The starting design is a 72-residue helical minibinder directed at the mold-specific m46 protein from leotiomyceta. All structures and binding outcomes described here are computed predictions, not experimental measurements.

Target sequence: MRLRDLTALLLLAPSSAHTSSVQAREAIPAELSARACTYNGCQCVSGLAQGVYCGNCVVGAGTYAIKTKRVRTHAFECSPGGGCCSYRAASDCGTSRARCRSGSAN

Starting binder: QLSEATLRFRLRENAKYLARRERQGKSVKGSAKDRQYARQALADARQLEAAVGGKLSKRDRDLQRRVAALLQ

Here is the predicted structure of the unmutated complex.
Amino acid sequence: MRLRDLTALLLLAPSSAHTSSVQAREAIPAELSARACTYNGCQCVSGLAQGVYCGNCVVGAGTYAIKTKRVRTHAFECSPGGGCCSYRAASDCGTSRARCRSGSAN
Amino acid sequence: QLSEATLRFRLRENAKYLARRERQGKSVKGSAKDRQYARQALADARQLEAAVGGKLSKRDRDLQRRVAALLQ
């Protein structure tokens, strides 16, 4: 028991094992993965790493990642050449937890 | 798992960017960043091919081949 008792408690405590707050980096793991990204005429700043940028992401010198058709609460896929497609609204976008492949939420 | 629409977008945009670099006389093979973009585009092409059952469109297959050649 001890270890059992304690163990039982400690082993039961493993319930805590995966409650960690590492979510900051992985805010909404699968929300966008299956969603089609649609070309809507948006453009991103050139030179960005390939990845997801919320409309409120700021990259270098206070410049938004999304140059045109920007919506703060929407997620976008940016390519290094400035290509852009929209995932539409995402729950983290527009907040301080916005996913920004680079830069930071504004 | 990215959708096939997203993978196609990424492949085409990166291939277009790399083609522009070549037209400008830049060495893609000699640029660490451009090699990274090329490798990413090829990884996206592999995932796209799997998502479409091995049947990449002619356009996307041609882009894949062109990007691969840039790393040779």

The binder leans on the target mainly through its first helix. Binder F9 lies against target E77, G83, C84 and C85, while binder R10 rests on target Q50 and forms a salt bridge with E77. Along the same helix, A5 meets target A36, E13 meets target G83, N14 hydrogen-bonds to target Q50, and Y17 covers target G81. In the binder's opening loop, S3 shares a backbone hydrogen bond with target S33, and in its second helix, Y37 sits against target P80.

Substitutions always refer to the binder. Each round builds on the best design so far, initially this one.

## Round 1: T6S+E22Q

Does T6S+E22Q enhance predicted binding to the target?

Result: No, it greatly reduces predicted binding. Binder T6, in the first helix, grazes target R35, A36, C37, E77 and Y87, whereas binder E22 has no lasting contact. The variant cannot be placed reliably on the target. Location makes T6S the likelier cause, but this round cannot separate the substitutions.

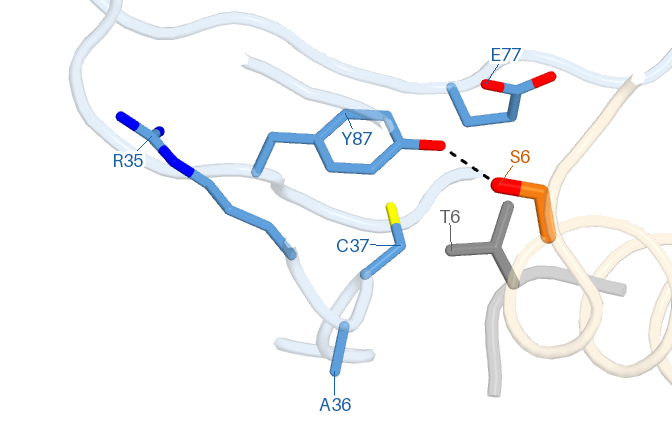
T6S near target R35, A36, C37, E77 and Y87, with the old side chain gray, the new one orange and target residues blue. Dashes in these pictures mark polar contacts in a single prediction; some don't hold up in repeat predictions, and the text doesn't count them.

## Round 2: A5E+K33S

How does A5E+K33S fare compared with the best design so far?

Result: It is predicted to fare about equally, and is not kept. Glutamate at binder position 5 rests on target A36 as alanine does, suggesting room for a longer, charged side chain. Binder position 33, in the second helix, stays out of the interface either way.

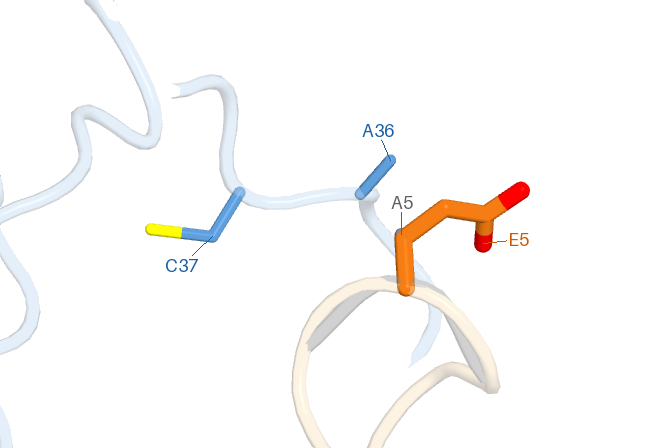
A5E beside target A36 and C37.

## Round 3: T6S

Does T6S alone give the target a stronger predicted partner?

Result: No, a far weaker one is predicted. Again no dependable bound arrangement emerges, so E22Q is not needed for the loss. Serine keeps threonine's hydroxyl but lacks its methyl group, which may help seat the helix despite touching the target only lightly.

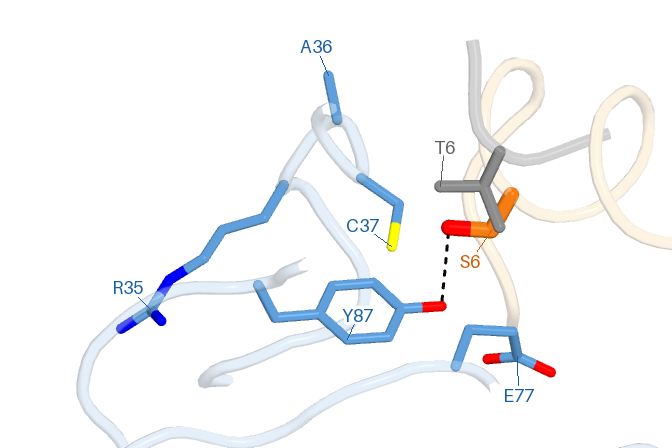
T6S among target R35, A36, C37, E77 and Y87.

## Round 4: F9W

Does F9W enhance modelled binding?

Result: No, it reduces modelled binding. Tryptophan covers the same target patch as phenylalanine, and binder Q40 gains contact with target Q50. However, binder S3 loses its backbone hydrogen bond, and binder A5 and E13 lose their packing. The larger ring may push the helix out of its close fit.

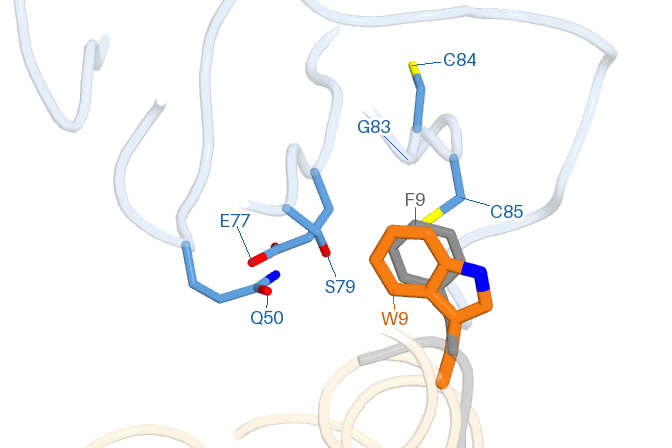
F9W with target Q50, E77, S79, G83, C84 and C85.

## Round 5: L2K+Q40M+Q64R

How does L2K+Q40M+Q64R fare against the target?

Result: It is predicted to fare better, and becomes the best design so far. In the binder's second helix, M40 rests on target Q50, where Q40 had no stable contact. Binder K2 brushes target S33 as L2 did, but no longer target Y87, which now hydrogen-bonds with binder T6. Position 64 in the third helix remains outside the interface. Methionine's flexible, nonpolar chain plausibly adds useful packing, though no substitution can be credited alone.

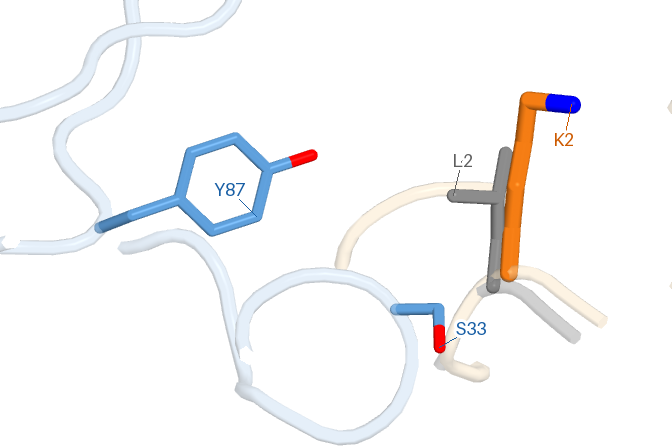
L2K near target S33 and Y87.

## Round 6: R10K

Is R10K expected to give the target a stronger partner?

Result: No, a much weaker one is expected. Binder R10 lies on target Q50 and pairs with target E77, while the lysine variant finds no reliable placement. Positive charge alone seems insufficient: arginine's longer reach and flat, hydrogen-bonding guanidinium group probably matter.

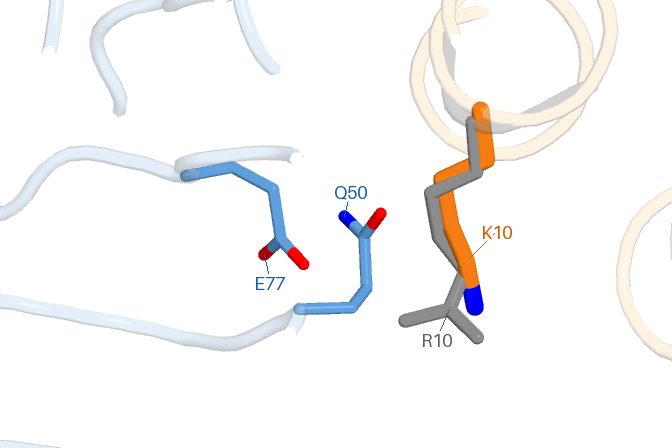
R10K beside target Q50 and E77.

## Round 7: F9I+R10H

Does F9I+R10H enhance computed binding?

Result: No, computed binding falls sharply. The variant has no trustworthy bound position. It gives up both the ring lying on target Y39, E77 and G83 through C85 and the arginine paired with E77. Isoleucine offers no flat face, and histidine is short and mostly uncharged, so either could be responsible.

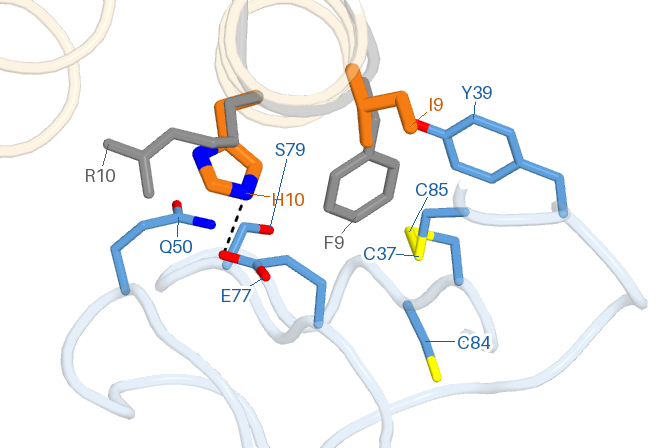
F9I+R10H with target C37, Y39, Q50, E77, S79, C84 and C85.

## Round 8: R10V

How does R10V compare with the best design so far?

Result: It is predicted to fare far worse. Valine still touches target Q50, but cannot form the salt bridge to target E77. Together with the lysine result, this suggests that the site needs both arginine's charge and its shape.

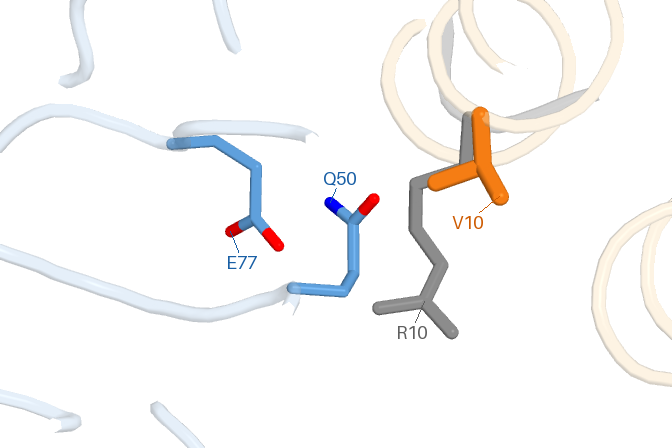
R10V beside target Q50 and E77.

## Round 9: G30K+L63A

Does G30K+L63A give the target a stronger predicted partner?

Result: Yes, a stronger partner is predicted, and both substitutions are carried forward. Neither binder position 30, in a loop, nor 63, in the third helix, holds a target contact before or after. Binder F9 does gain contact with target S79. A subtle change in the binder's fold is possible, but the contacts do not establish the cause.

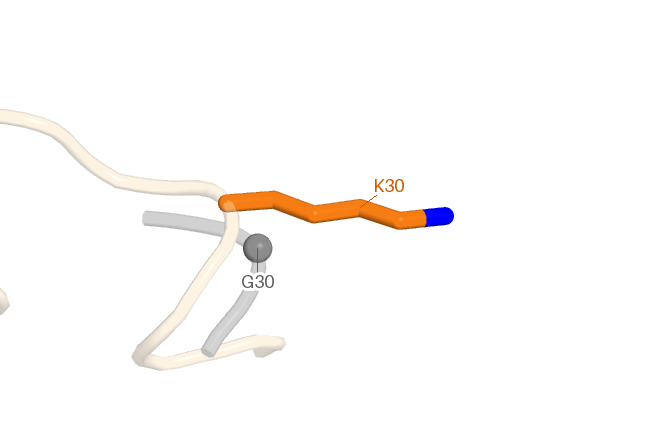
G30K, with no target residue close enough to be drawn.

## Round 10: S3N+R10G

Does S3N+R10G enhance predicted binding?

Result: No, it greatly reduces predicted binding. Binder S3 touches target A34 and hydrogen-bonds to the backbone of target R35; asparagine engages target S33 instead. Glycine at binder position 10 loses the salt bridge and only skims target Q50. New contacts from binder T6, F9 and E13 to target E77, C78 and Y39, respectively, do not compensate. Losing arginine is the likely problem, although S3N may contribute.

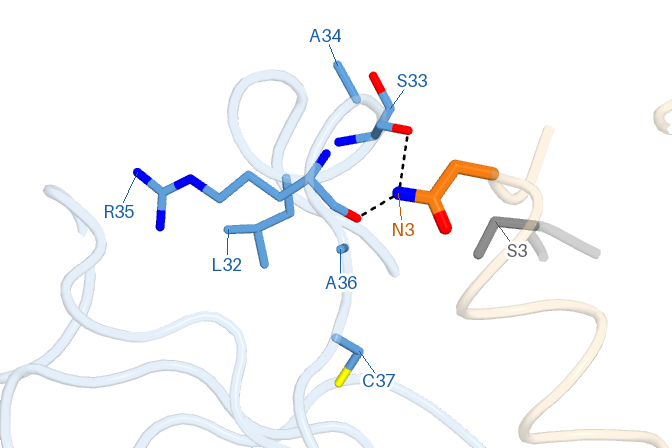
S3N along target L32 through C37.

## Round 11: A41V

How does A41V fare against the target?

Result: It is predicted to fare worse. Neither residue at this second-helix position engages the target, yet binder F9 loses its contact with target S79. Valine is bulkier and less suited to helices than alanine, so it may disturb the binder's own packing.

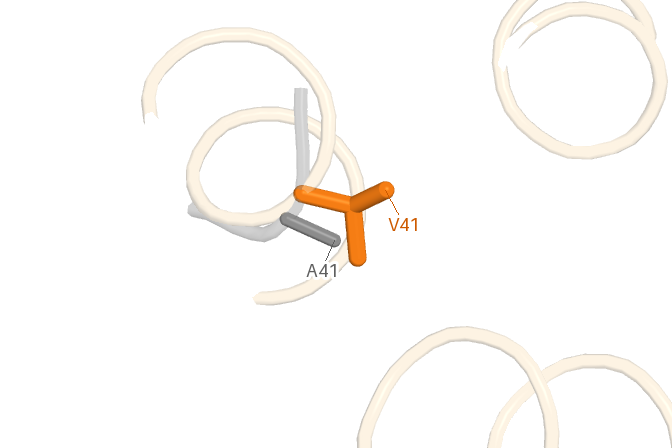
A41V, with no target residue near enough to appear.

## Round 12: A5K+E13M+Y37W

Is A5K+E13M+Y37W expected to make a stronger partner?

Result: No, a far weaker one is expected. Binder A5, E13 and Y37 sit on target A36, G83 and P80, respectively, and replacing them together leaves no convincing complex. The shift toward positive charge or tryptophan's bulk could be at fault, but their effects cannot be separated.

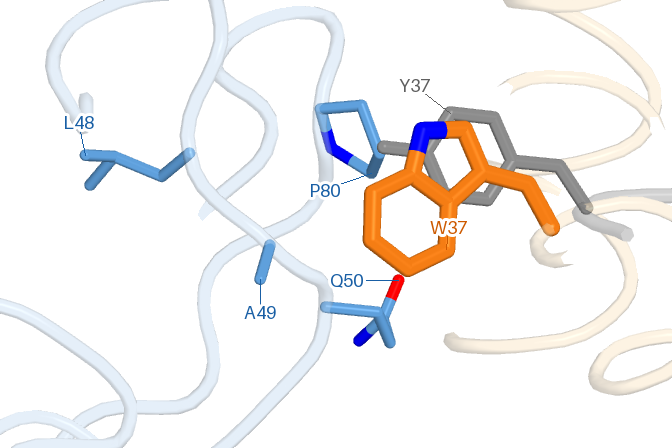
Y37W near target L48, A49, Q50 and P80.

## Round 13: Y37L

Does Y37L enhance modelled binding?

Result: Yes, it enhances modelled binding and joins the best design so far. Leucine takes over tyrosine's contact with target P80, and its compact, nonpolar shape may suit the proline ring better. Binder F9 loses contact with target S79, so that contact appears dispensable.

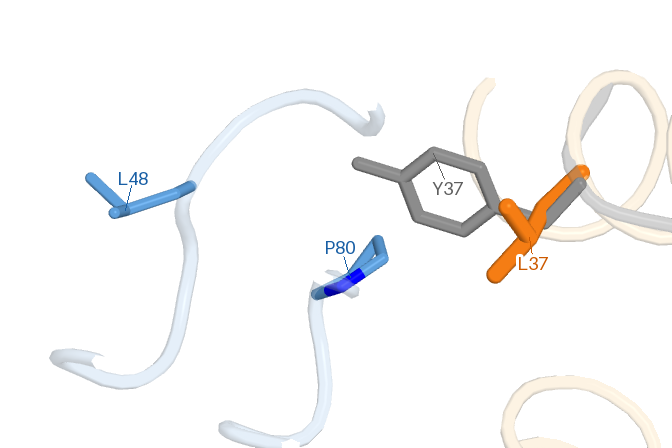
Y37L beside target L48 and P80.

## Round 14: S3H+T6L+F9N

How does S3H+T6L+F9N compare with the best design so far?

Result: It is predicted to fare far worse. Beforehand, binder S3 holds target S33 through R35, T6 hydrogen-bonds to target Y87, and F9 covers its usual patch. Afterward, the binder's placement is uncertain. Leucine lacks threonine's hydroxyl, asparagine lacks a broad nonpolar face, and histidine may crowd the loop; any of these could contribute.

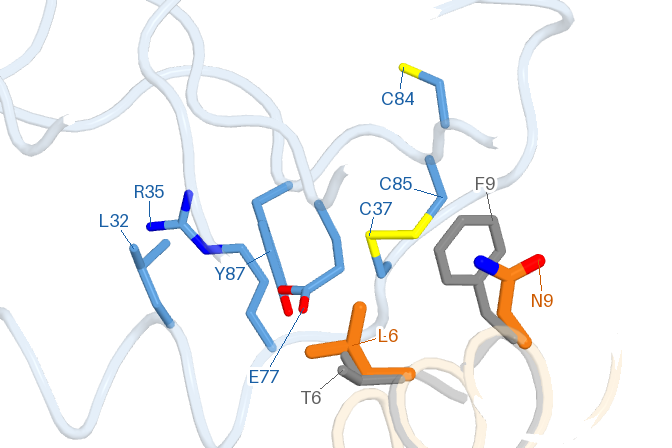
F9N and T6L, laid onto the earlier design's pose, with target L32, R35, C37, E77, C84, C85 and Y87.

## Round 15: S3N+A5K+F9N

Does S3N+A5K+F9N give the target a stronger predicted partner?

Result: No, a much weaker one is predicted. The replaced residues contact target S33 through A36 and the patch around target C84, and no reliable complex is found without them. Each substitution has appeared in another unfavorable combination, but never alone. Loss of the aromatic ring is a plausible, unproven cause.

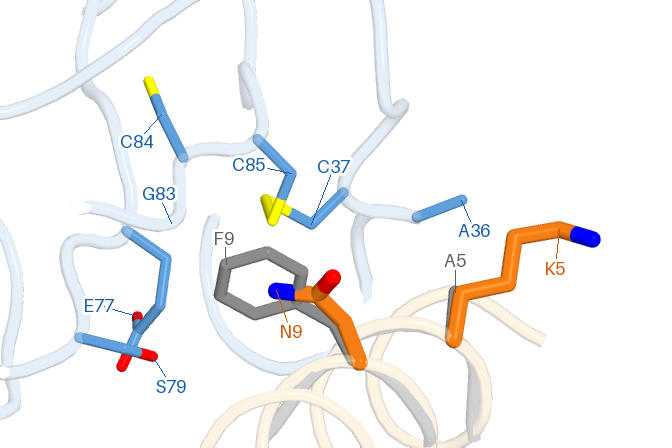
F9N and A5K, laid onto the earlier design's pose, with target A36, C37, E77, S79 and G83 through C85.

## Round 16: F9L

Does F9L enhance computed binding?

Result: No, it reduces computed binding severely. Leucine keeps contact with target C85 and reaches Y39, but leaves target E77, G83 and C84. Binder S3 also loses its backbone hydrogen bond to target S33. Being nonpolar is apparently not enough; a flat ring probably matches this glycine- and cysteine-lined surface better.

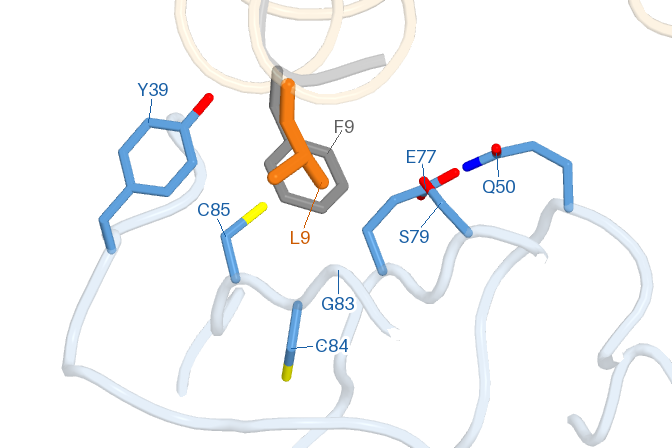
F9L with target Y39, Q50, E77, S79 and G83 through C85.

## Round 17: K2T

How does K2T fare against the target?

Result: It is predicted to fare far worse. Lysine only brushes target S33, whereas threonine settles against target I28. Binder F9, E13 and M40 gain contacts with target S79, Y39 and R25, respectively, while binder R10 loses its packing against target E77. The interface may be shifting unfavorably, but the contacts do not clearly explain so large a loss.

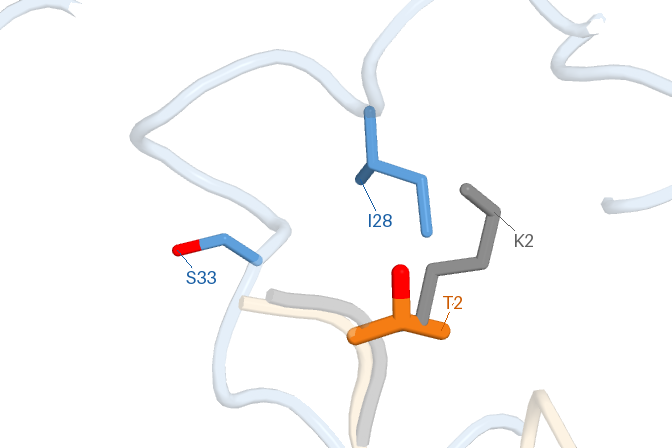
K2T near target I28 and S33, with the old binder laid onto the new pose.

## Round 18: Q1H

Is Q1H expected to give the target a stronger partner?

Result: No, a roughly equivalent one is expected, so Q1 stays. Glutamine lightly touches target S33 and A34, and histidine only S33. This end of the binder seems to contribute little with either side chain.

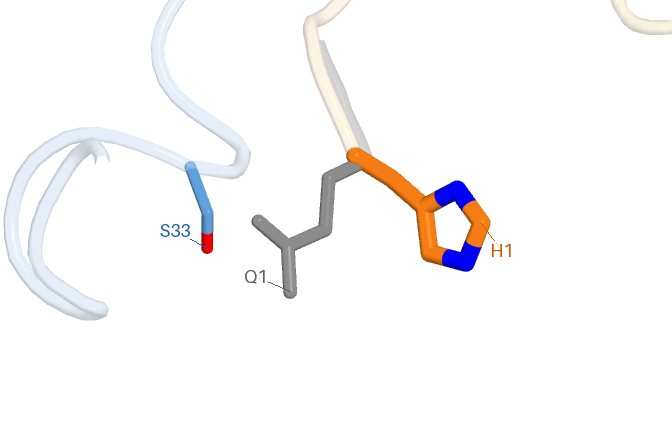
Q1H beside target S33.

## The best design overall

Final binder: QKSEATLRFRLRENAKYLARRERQGKSVKKSAKDRQLARMALADARQLEAAVGGKLSKRDRDARRRVAALLQ

This design carries L2K+G30K+Y37L+Q40M+L63A+Q64R, from rounds 5, 9 and 13. It is predicted to bind far better than the starting design, with a confidently modelled interface. All the retained substitutions lie outside the first helix.

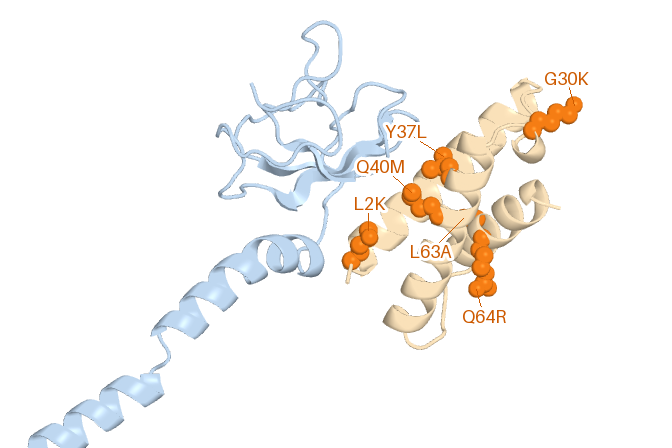
The whole final complex, with the target pale blue, the binder pale orange and side chains that differ from the start as orange spheres.

## What this target wants from a binder

The predictions favor a first helix built around T6, F9 and R10. Threonine supplies a hydroxyl for target Y87, plus a methyl group that appears important. Phenylalanine lays a suitably sized ring over target E77 and G83 through C85. Arginine rests on target Q50 while forming a salt bridge with E77.

Around this core, the favored binder has leucine at 37 against target P80 and methionine at 40 against target Q50, though only leucine's benefit is isolated. It also retains S3 along target S33 through R35, A5 on target A36, E13 on target G83, N14 bonded to target Q50, and Y17 over target P80 and G81. None of these retained residues is varied alone, although position 5 appears to tolerate glutamate.

The predictions argue against trimming binder T6 to serine, exchanging F9 for a larger ring or an aliphatic chain, and replacing R10, even with lysine. They also disfavor threonine at binder position 2 and valine at 41, so a position with little target contact should not be assumed free to change.